# Mutating a minibinder against a carboxymethylenebutenolidase

The target is carboxymethylenebutenolidase from Kribbella solani.

Target sequence: MGVTVTVGQQDAYLARVGRAGMLLLPMITGIGEQVREWADELAGEGITALVWDPFKGRSADNATREELSGMLREMDDDTALAEQQELLDYLVDELGCSKVGVIGWCLGGRFAFLLAARDQRVSNVVAFHPTVPSQLPAHHTYDAIAEAAGITAPVLVSYPGADAAVPNADFETLQTVLQARTVGATFTQYFPGADHGFSDKSRHGKDVNADAYRLAWPQALAFMKSTVA

Starting binder: MRSFTVEVNGKTITVTLDDDDPDDSKLEIEVGGKTYPAAAYRADDDDPDDVDVEDFYMPELTAEELFAAVRAAFREARR

Backbone model:
């Protein structure tokens, strides 16, 4: 359904249908099978989907988790954000999208907050199990929780309560920051038993994750349709 | 708590699992005298090599070293 396109010096996955656009920021699997499926599903709902390539052609299709983890550890926030803004430029300027939003998973959820705080063209933010520790890892230049205060778009955040990577206290701080905003709705999905990455179909062998995803995804889709169309 | 110590590339790495965590998903990694949180995700409980690890970056370890240590710990934990 979608195709690979070249935008400047980067390739991206594009499922083009109309003038509502979403930029998709993947998890550690890069432009793998599931994010292509998400993009194609959005296109089936009338939303043009463009997927950022965090790993320069590497993904779960052709790389080990160790290789992808190593690339993540070397990722520079400013370089990633510049690539993502170039893709927003492409959606707006080349494809003619009248509204654009951003959705991200895990590491991509963190970037969704950072990007939306920096680029006022972003009309919505969806973040699934975002990797936003308050104690910044060495490769994190920017504090996404702190920067979420600057997002003026409506935000939907899906929090797994059993997240082993991000303490619940950090999600509580994020919620406090989002709710303190004077503009922009805050929508929260909280799943007390769900793991980090519960949206990843490979983790749906555990009922708690599959059940959380079945509740979370249709509502996130409705949120995107109501805020970008 | 259950701890497993391995040697990888001359580094001594201790992986600690929480007995109260039925999914063995919350890890504590000790290396170079420092302790770091990490998360483990397994698609198959019977295959310790089928594990993904997410950490908040441990400059003392490469990703390969971290995955090797965690896989060794899960192999021992299955015995």
């Amino acid at each position: 359904m979608g195709v690979t396109v070249t935008v400047g010096q980067q390739d991206a996955y594009l499922a083009r249908v109309g003038r509502a656009g979403m930029l998709l920021l993947p998890m550690i699997t890069g432009i793998g099978e599931q994010v292509r499926e998400w993009a194609d599903e959005l296109a089936g709902e009338g939303i043009t989907a463009l997927v950022w390539d965090p790993f320069k052609g590497r993904s779960a299709d052709n790389a080990t988790r160790e290789e992808l983890s190593g690339m993540l550890r070397e990722m520079d926030d400013d370089t990633a954000l510049a690539e993502q803004q170039e893709l927003l430029d492409y959606l707006v300027d080349e494809l003619g999208c009248s509204k654009v939003g951003v959705i991200g998973w895990c590491l991509g959820g963190r970037f969704a907050f950072l990007l939306a705080a920096r680029d006022q063209r972003v009309s919505n933010v969806v973040a699934f199990h975002p990797t936003v520790p308050s104690q910044l890892p060495a490769h994190h230049t920017y504090d996404a929780i702190a920067e979420a205060a600057g997002i003026t778009a409506p935000v939907l955040v899906s929090y797994p309560g059993a997240d082993a990577a991000v303490p619940n206290a950090d999600f509580e701080t994020l919620q406090t920051v989002l709710q303190a905003r004077t503009v922009g709705a805050t929508f929260t999905q909280y799943f007390p038993g769900a793991d980090h990455g519960f949206s990843d179909k490979s983790r749906h062998g555990k009922d708690v994750n599959a059940d959380a995803y079945r509740l979370a995804w249709p509502q996130a889709l409705a949120f995107m349709k109501s805020t970008v169309a | 708590m259950r701890s497993f110590t391995v040697e990888v590339n001359g580094k001594t790495i201790t992986v600690t699992l929480d007995d109260d965590d039925p999914d063995d998903s919350k890890l504590e990694i000790e290396v170079g005298g420092k302790t770091y949180p990490a998360a483990a995700y397994r698609a198959d409980d019977d295959d310790p090599d089928d594990v993904d690890v997410e950490d908040f970056y441990m400059p003392e370890l490469t990703a390969e070293e971290l995955f090797a240590a965690v896989r060794a710990a899960f192999r021992e934990a299955r015995r």

All structures and binding effects described here are computed rather than measured.

## Trial 1: D23T+S25L+K26Y+D55S

What happens when the starting binder trades three charged residues and a serine for neutral ones?

The modelled interface improves greatly, and this design becomes the baseline. Binder Tyr26, on strand 3, hydrogen-bonds to target Lys206, whereas Lys26 lay against target Ala164. Replacing binder Asp23 costs a salt bridge to Lys206 but may relieve repulsion from target Asp195. Position 55 gives up its salt bridge to target Arg73, and Leu25 makes no lasting contact. The binder also shifts, bringing its Ala43 and Asp50 against target Arg65, so no single mutation can be credited.

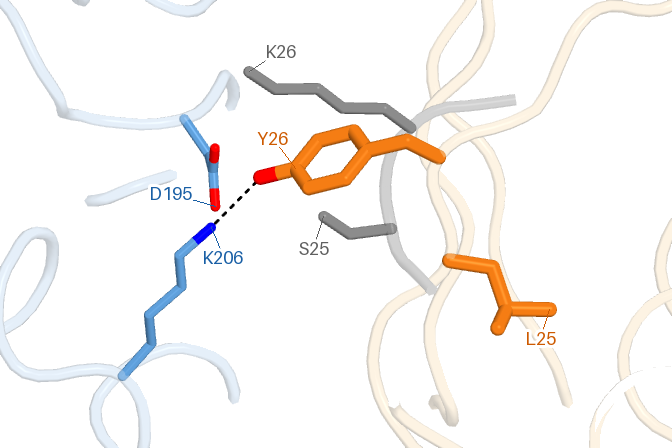
K26Y and S25L near target Asp195 and Lys206, with the old binder laid onto the new pose, old side chains gray, new ones orange and target residues blue. These views use one predicted model apiece and draw its polar contacts as dashes; the text goes by what most predictions agree on, which may be fewer bonds.

## Trial 2: D52P+Y57F+L66D+F67D

How does the binder respond to proline in strand 5, phenylalanine in the following loop and two aspartates in its helix?

It is a far poorer predicted binder, with no reliable placement on the target. In the baseline, binder Asp52 pairs with target Arg65, and binder Phe67 covers target Arg65, Glu66 and Ser69. Proline loses the charge and may distort the strand, while Asp67 would put an acid near Glu66.

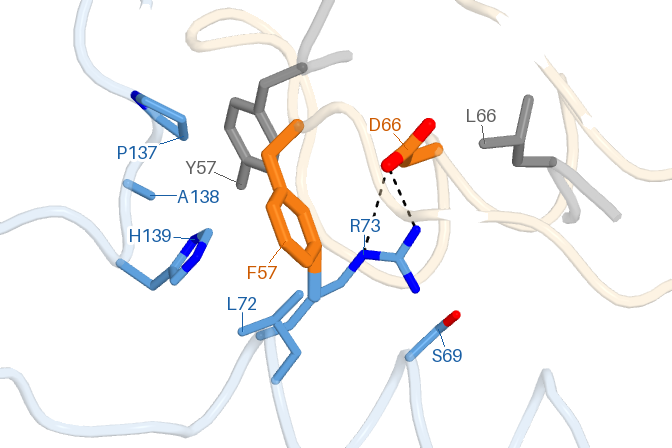
Y57F and L66D with target Ser69, Leu72, Arg73, Pro137, Ala138 and His139.

## Trial 3: Y41I+S55E+Y57D+F67A

What follows from replacing three aromatic residues and making position 55 acidic?

The calculation strongly disfavors this set and settles on no clear binding mode. Gone are the binder rings that meet target Arg203 (Tyr41), Pro137 and Ala138 (Tyr57), and the helix around Glu66 (Phe67). The smaller replacements probably cannot cover those surfaces.

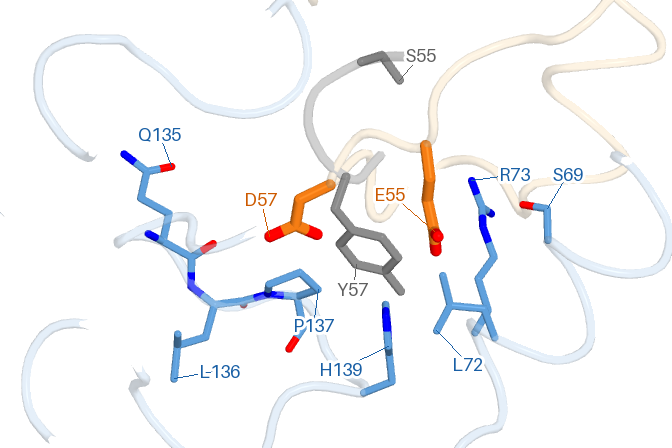
Y57D and S55E, laid onto the baseline pose, near target Arg73, Gln135, Pro137 and His139.

## Trial 4: F67Q+R71N

How do two neutral amides fare on the binder's helix?

They are predicted to destabilize the complex severely, leaving its arrangement uncertain. Binder Phe67 and Arg71 both engage target Glu66, one by packing and the other through a salt bridge. Glutamine lacks the flat face, and asparagine lacks the charge and reach; either loss could matter.

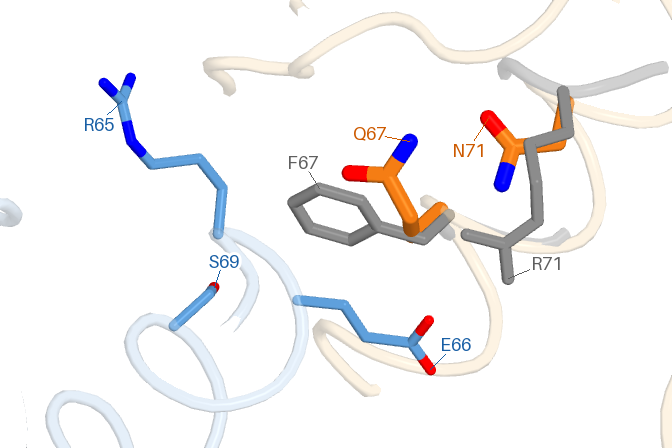
F67Q and R71N, laid onto the baseline pose, with target Arg65, Glu66 and Ser69.

## Trial 5: Y41V+A43D

What do a valine on strand 4 and an aspartate just beyond it do?

The modelled interface deteriorates sharply, and no dependable pose emerges. Valine cannot reproduce binder Tyr41's hydrogen bond to target Arg203. Binder Ala43 rests against target Arg65, where an acid might seem suitable, but any attraction is evidently not enough in this pairing.

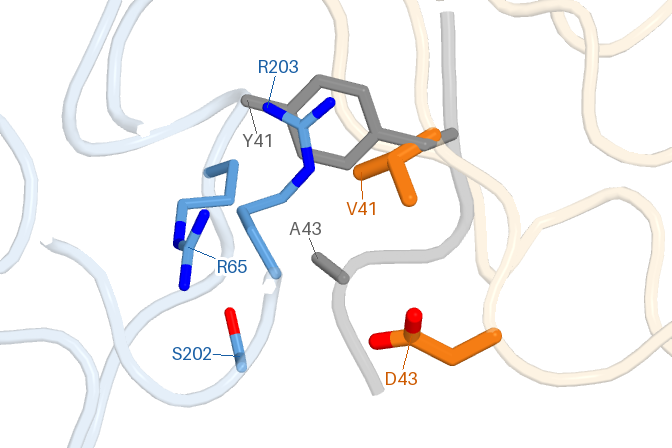
Y41V and A43D, laid onto the baseline pose, with target Arg65, Ser202 and Arg203.

## Trial 6: Y41F+L66V

What is the effect of two conservative substitutions?

The variant is strongly disfavored by the calculation, which cannot dock it convincingly. Binder Phe41 keeps the ring but lacks the hydroxyl that bonds to target Arg203. Binder Leu66 only grazes target Arg73, yet valine suits helices less well and could disturb the binder itself. The two effects cannot be separated.

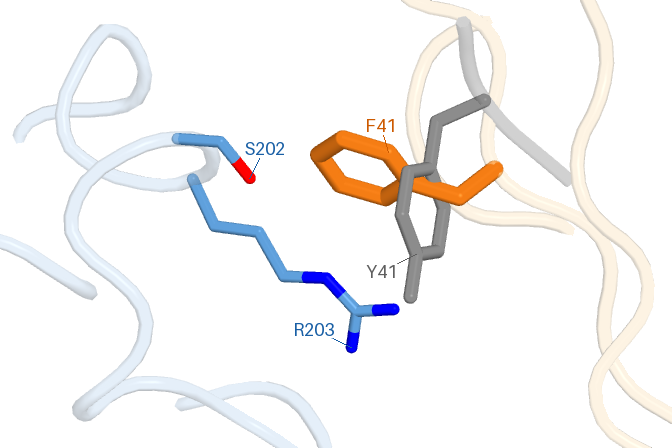
Y41F with target Ser202 and Arg203.

## Trial 7: F56L+A63L

What if leucine replaces both a larger loop residue and a smaller helix residue?

The result is a much better predicted binder, and both mutations enter the baseline. Binder Phe56 lay along target Ala164 through Pro167, whereas Leu56 rests on Pro167 alone. Binder Leu63 adds target Ser69 to the Arg73 contact that alanine made. Binder Tyr57 now also packs against Arg73, though the backbone of binder Leu61 loses its hydrogen bond there. Better nonpolar coverage around Arg73 is a plausible explanation, but neither leucine is tested alone.

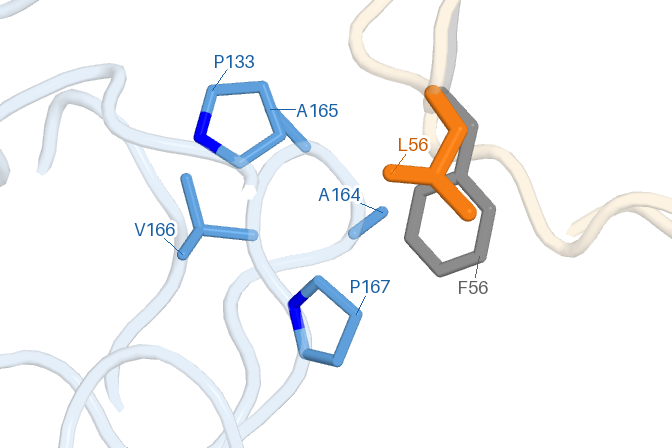
F56L with target Pro133, Ala164, Ala165, Val166 and Pro167.

## Trial 8: A43E+D50E+V51M+S55W

How do four larger side chains fare in and around strand 5?

The modelled interface deteriorates. Binder Glu43 and Glu50 fail to keep their predecessors' contacts with target Arg65 and Thr64, while Met51 and Trp55 only brush the target. Binder Asp52 gains a salt bridge to target Arg203 but approaches the like-charged Asp200, and binder Tyr57 leaves target Arg73 and Ala138. The added bulk seems to displace useful contacts.

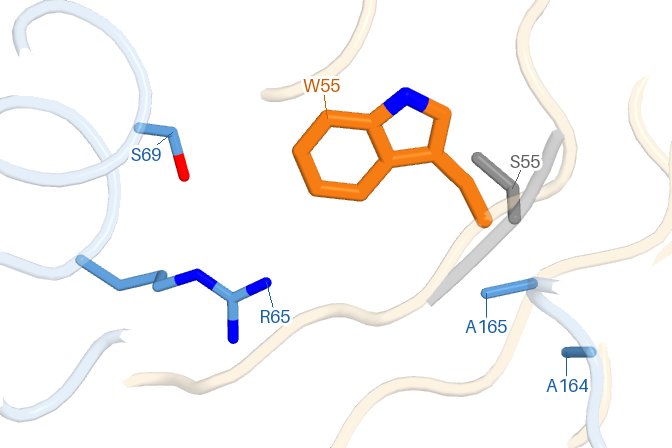
S55W with target Arg65, Ser69, Ala164 and Ala165.

## Trial 9: A39W+D52E+S55A+Y57H

What comes of enlarging positions 39 and 52 while shrinking 55 and 57?

The calculation disfavors the combination. Binder Glu52 preserves the salt bridge to target Arg65, and Ala55 remains peripheral, but His57 keeps only target Pro137 of tyrosine's three partners. Binder Trp39 skims target Asp195 and Lys206, and may crowd out binder Tyr26, which loses the baseline's hydrogen bonds to both.

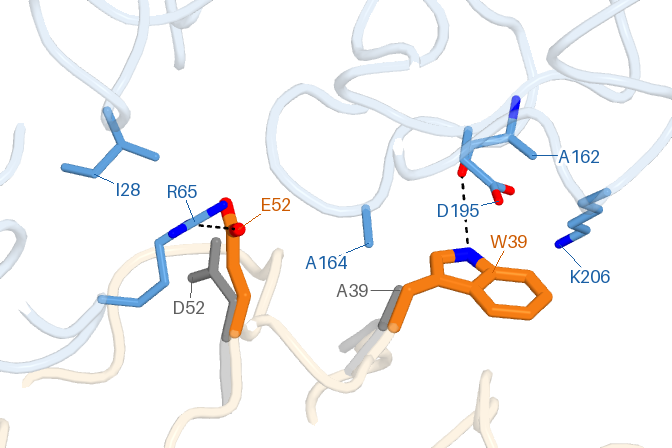
D52E and A39W with target Ile28, Arg65, Ala164, Asp195 and Lys206.

## Trial 10: Y26Q+F67Q

How does glutamine perform in place of two separate aromatic residues?

A large destabilization is predicted, with no trustworthy pose. Glutamine can hydrogen-bond, but probably cannot match binder Tyr26's reach and packing at target Asp195. Binder Phe67's ring also disappears from beside target Glu66, as in trial 4, so the cost of Y26Q itself is unknown.

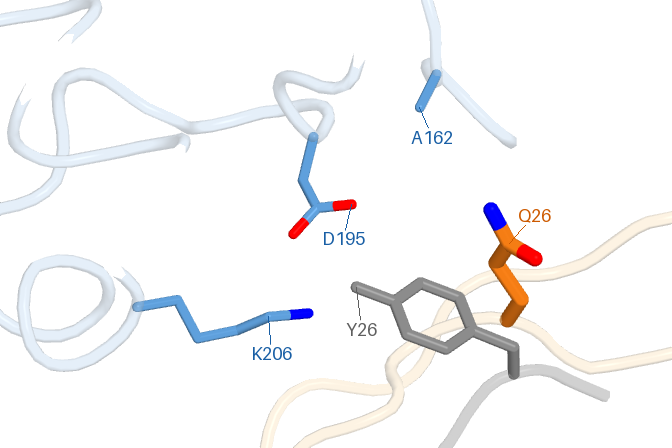
Y26Q, laid onto the baseline pose, with target Ala162, Asp195 and Lys206.

## Trial 11: Y26E+L63D+F67R+R71N

What happens when three packing residues become charged and an arginine becomes neutral?

This is a far poorer predicted binder, and its position is unresolved. Binder Glu26, Asp63 and Arg67 could in principle pair with target Lys206, Arg73 and Glu66. However, they sacrifice nonpolar packing, and Asn71 forfeits an existing salt bridge. Opposite charges alone appear to be a poor substitute.

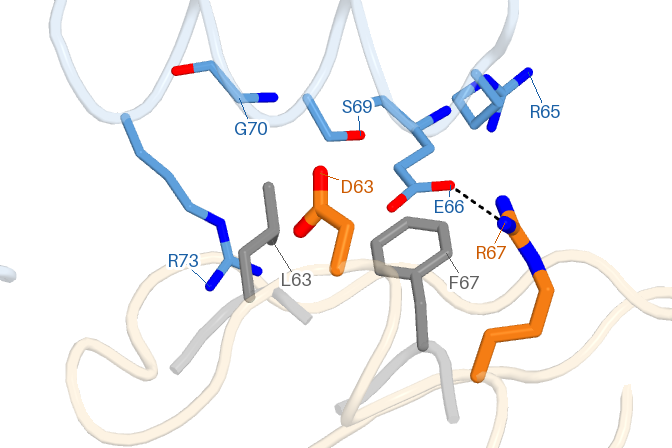
L63D and F67R with target Arg65, Glu66, Ser69, Gly70 and Arg73.

## Trial 12: A43P+S55G

What does stiffening one binder loop and loosening another do?

The pair is disfavored by the calculation. Binder Pro43 still lies against target Arg65, and Gly55, like serine, only brushes target Ala164 and Ala165. The contacts do not explain the loss; altered backbone preferences might.

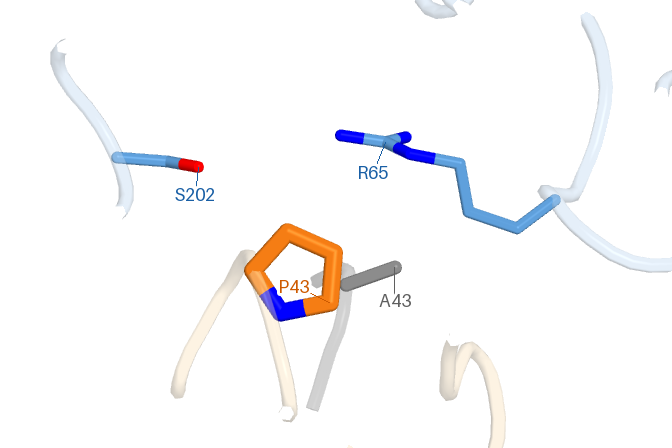
A43P with target Arg65 and Ser202.

## Trial 13: Y26R+A43V+E54I+F67D

How does the binder take charges at 26 and 67 alongside branched residues at 43 and 54?

The modelled interface deteriorates greatly, and no credible pose remains. Binder Glu54 lies against target His196 and forms a salt bridge with Arg203, which isoleucine cannot do. Binder Arg26 and Asp67 would also face like charges at target Lys206 and Glu66, giving several possible causes.

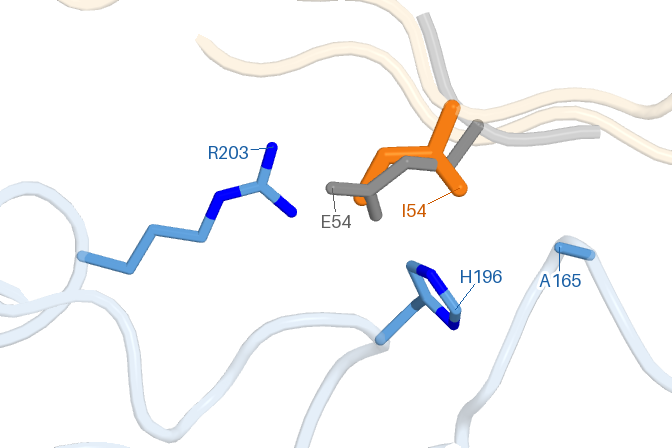
E54I with target Ala165, His196 and Arg203.

## Trial 14: S55D+L56F

What happens when two loop positions return to their starting residues?

The reversion is predicted to destabilize the complex greatly. Yet binder Asp55 regains its salt bridge to target Arg73, and Phe56 touches target Gln135 as well as Pro167. These added contacts do not account for the outcome, which supports keeping Ser55 and Leu56 as a pair.

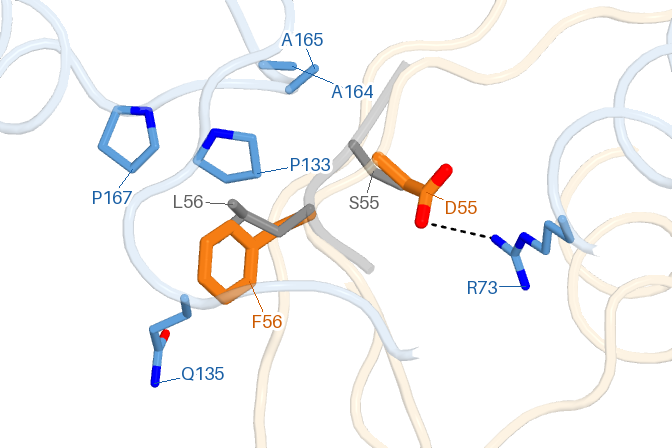
L56F and S55D with target Arg73, Pro133, Gln135, Ala164, Ala165 and Pro167.

## Trial 15: D50T+E54Q

What is the effect of neutralizing two binder acids?

The variant is a poorer predicted binder. Binder Gln54 stays against target His196 but loses the salt bridge to Arg203. Binder Thr50 gives up aspartate's packing on target Thr64 and its hydrogen bond to the Arg65 backbone, and binder Phe67 slips off target Ser69. One or both carboxylates probably help seat the binder.

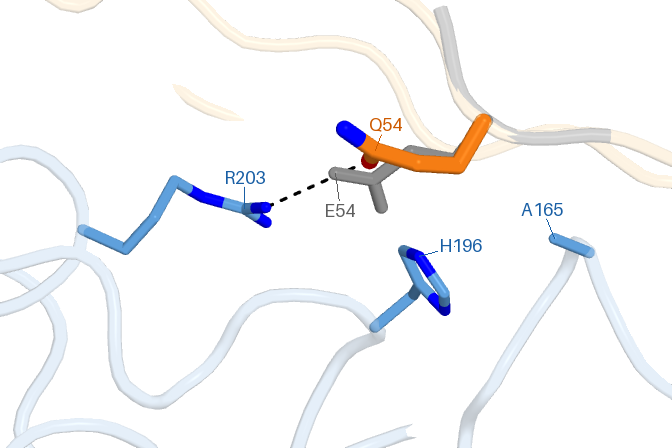
E54Q with target Ala165, His196 and Arg203.

## Trial 16: Y41L+A43L+L63M+E64D

How do three nonpolar replacements and a shorter acid fare?

The calculation disfavors them. Binder Leu41 and Leu43 still meet target Arg203 and Arg65, Met63 adds target Gly70, and Asp64 stays marginal. Although binder Asp52 gains a salt bridge to Arg203, the unmutated Tyr26 loses its hold on target Asp195 and Lys206. That loss, also seen in trial 9, may outweigh the gains.

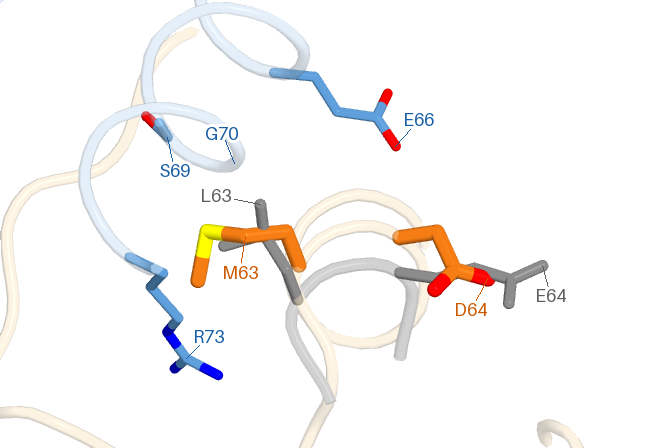
L63M and E64D with target Glu66, Ser69, Gly70 and Arg73.

## Trial 17: D24I+L56F+L66F+R71E

What follows from removing one charge, reversing another and turning two leucines into phenylalanines?

The set is strongly disfavored by the calculation and yields no well-defined complex. Binder Ile24 cannot keep aspartate's salt bridge to target Lys206, and binder Glu71 would repel target Glu66. These changes may suffice, leaving the role of the phenylalanines unclear.

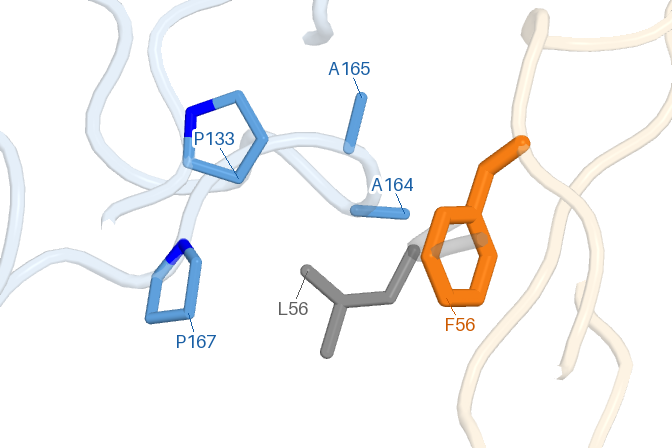
L56F, laid onto the baseline pose, with target Pro133, Ala164, Ala165 and Pro167.

## The final design

The best design comes from trial 7 and carries D23T+S25L+K26Y+D55S+F56L+A63L. It is a far better predicted binder than the start, with a confidently modelled interface.

Final sequence: MRSFTVEVNGKTITVTLDDDDPTDLYLEIEVGGKTYPAAAYRADDDDPDDVDVESLYMPELTLEELFAAVRAAFREARR

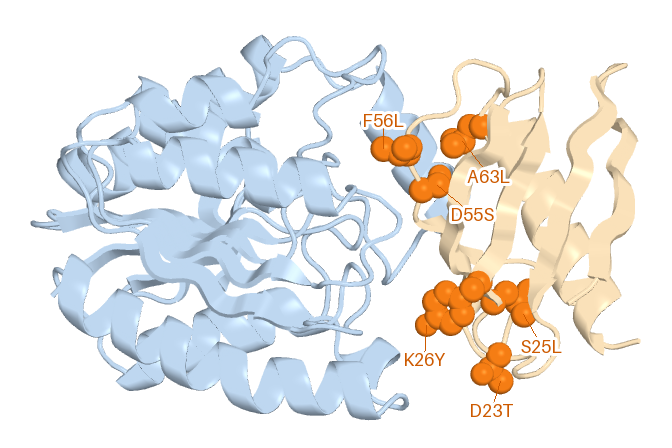
The final complex, with the target pale blue, the binder pale orange and side chains that differ from the start as orange spheres.

## What the predictions favor

Every trial combines mutations, so preferences at single positions remain inferences.

The predictions favor nonpolar packing along the target helix from Arg65 to Arg73, supplied by binder Phe67 and Leu63, with Tyr57 spanning Arg73, Pro137 and Ala138. Every variant lacking Phe67 loses its reliable pose. Binder Leu56 suits target Pro167, with a small, neutral serine beside it at 55.

Elsewhere, they favor binder Tyr26 bonding to target Asp195 and Lys206, Tyr41 against target Arg203, and a small Ala43 against target Arg65. Binder acids meet target Lys206 (Asp24), the Arg65 backbone (Asp50), the Arg65 side chain (Asp52) and Arg203 (Glu54), while binder Arg71 pairs with target Glu66.

The calculations argue against replacing these packing residues with polar ones, neutralizing or reversing the paired charges, and adding bulk at 39, 43 or 55. They also caution against judging a mutation by its new contacts alone, since an extra salt bridge can accompany a poorer predicted binder.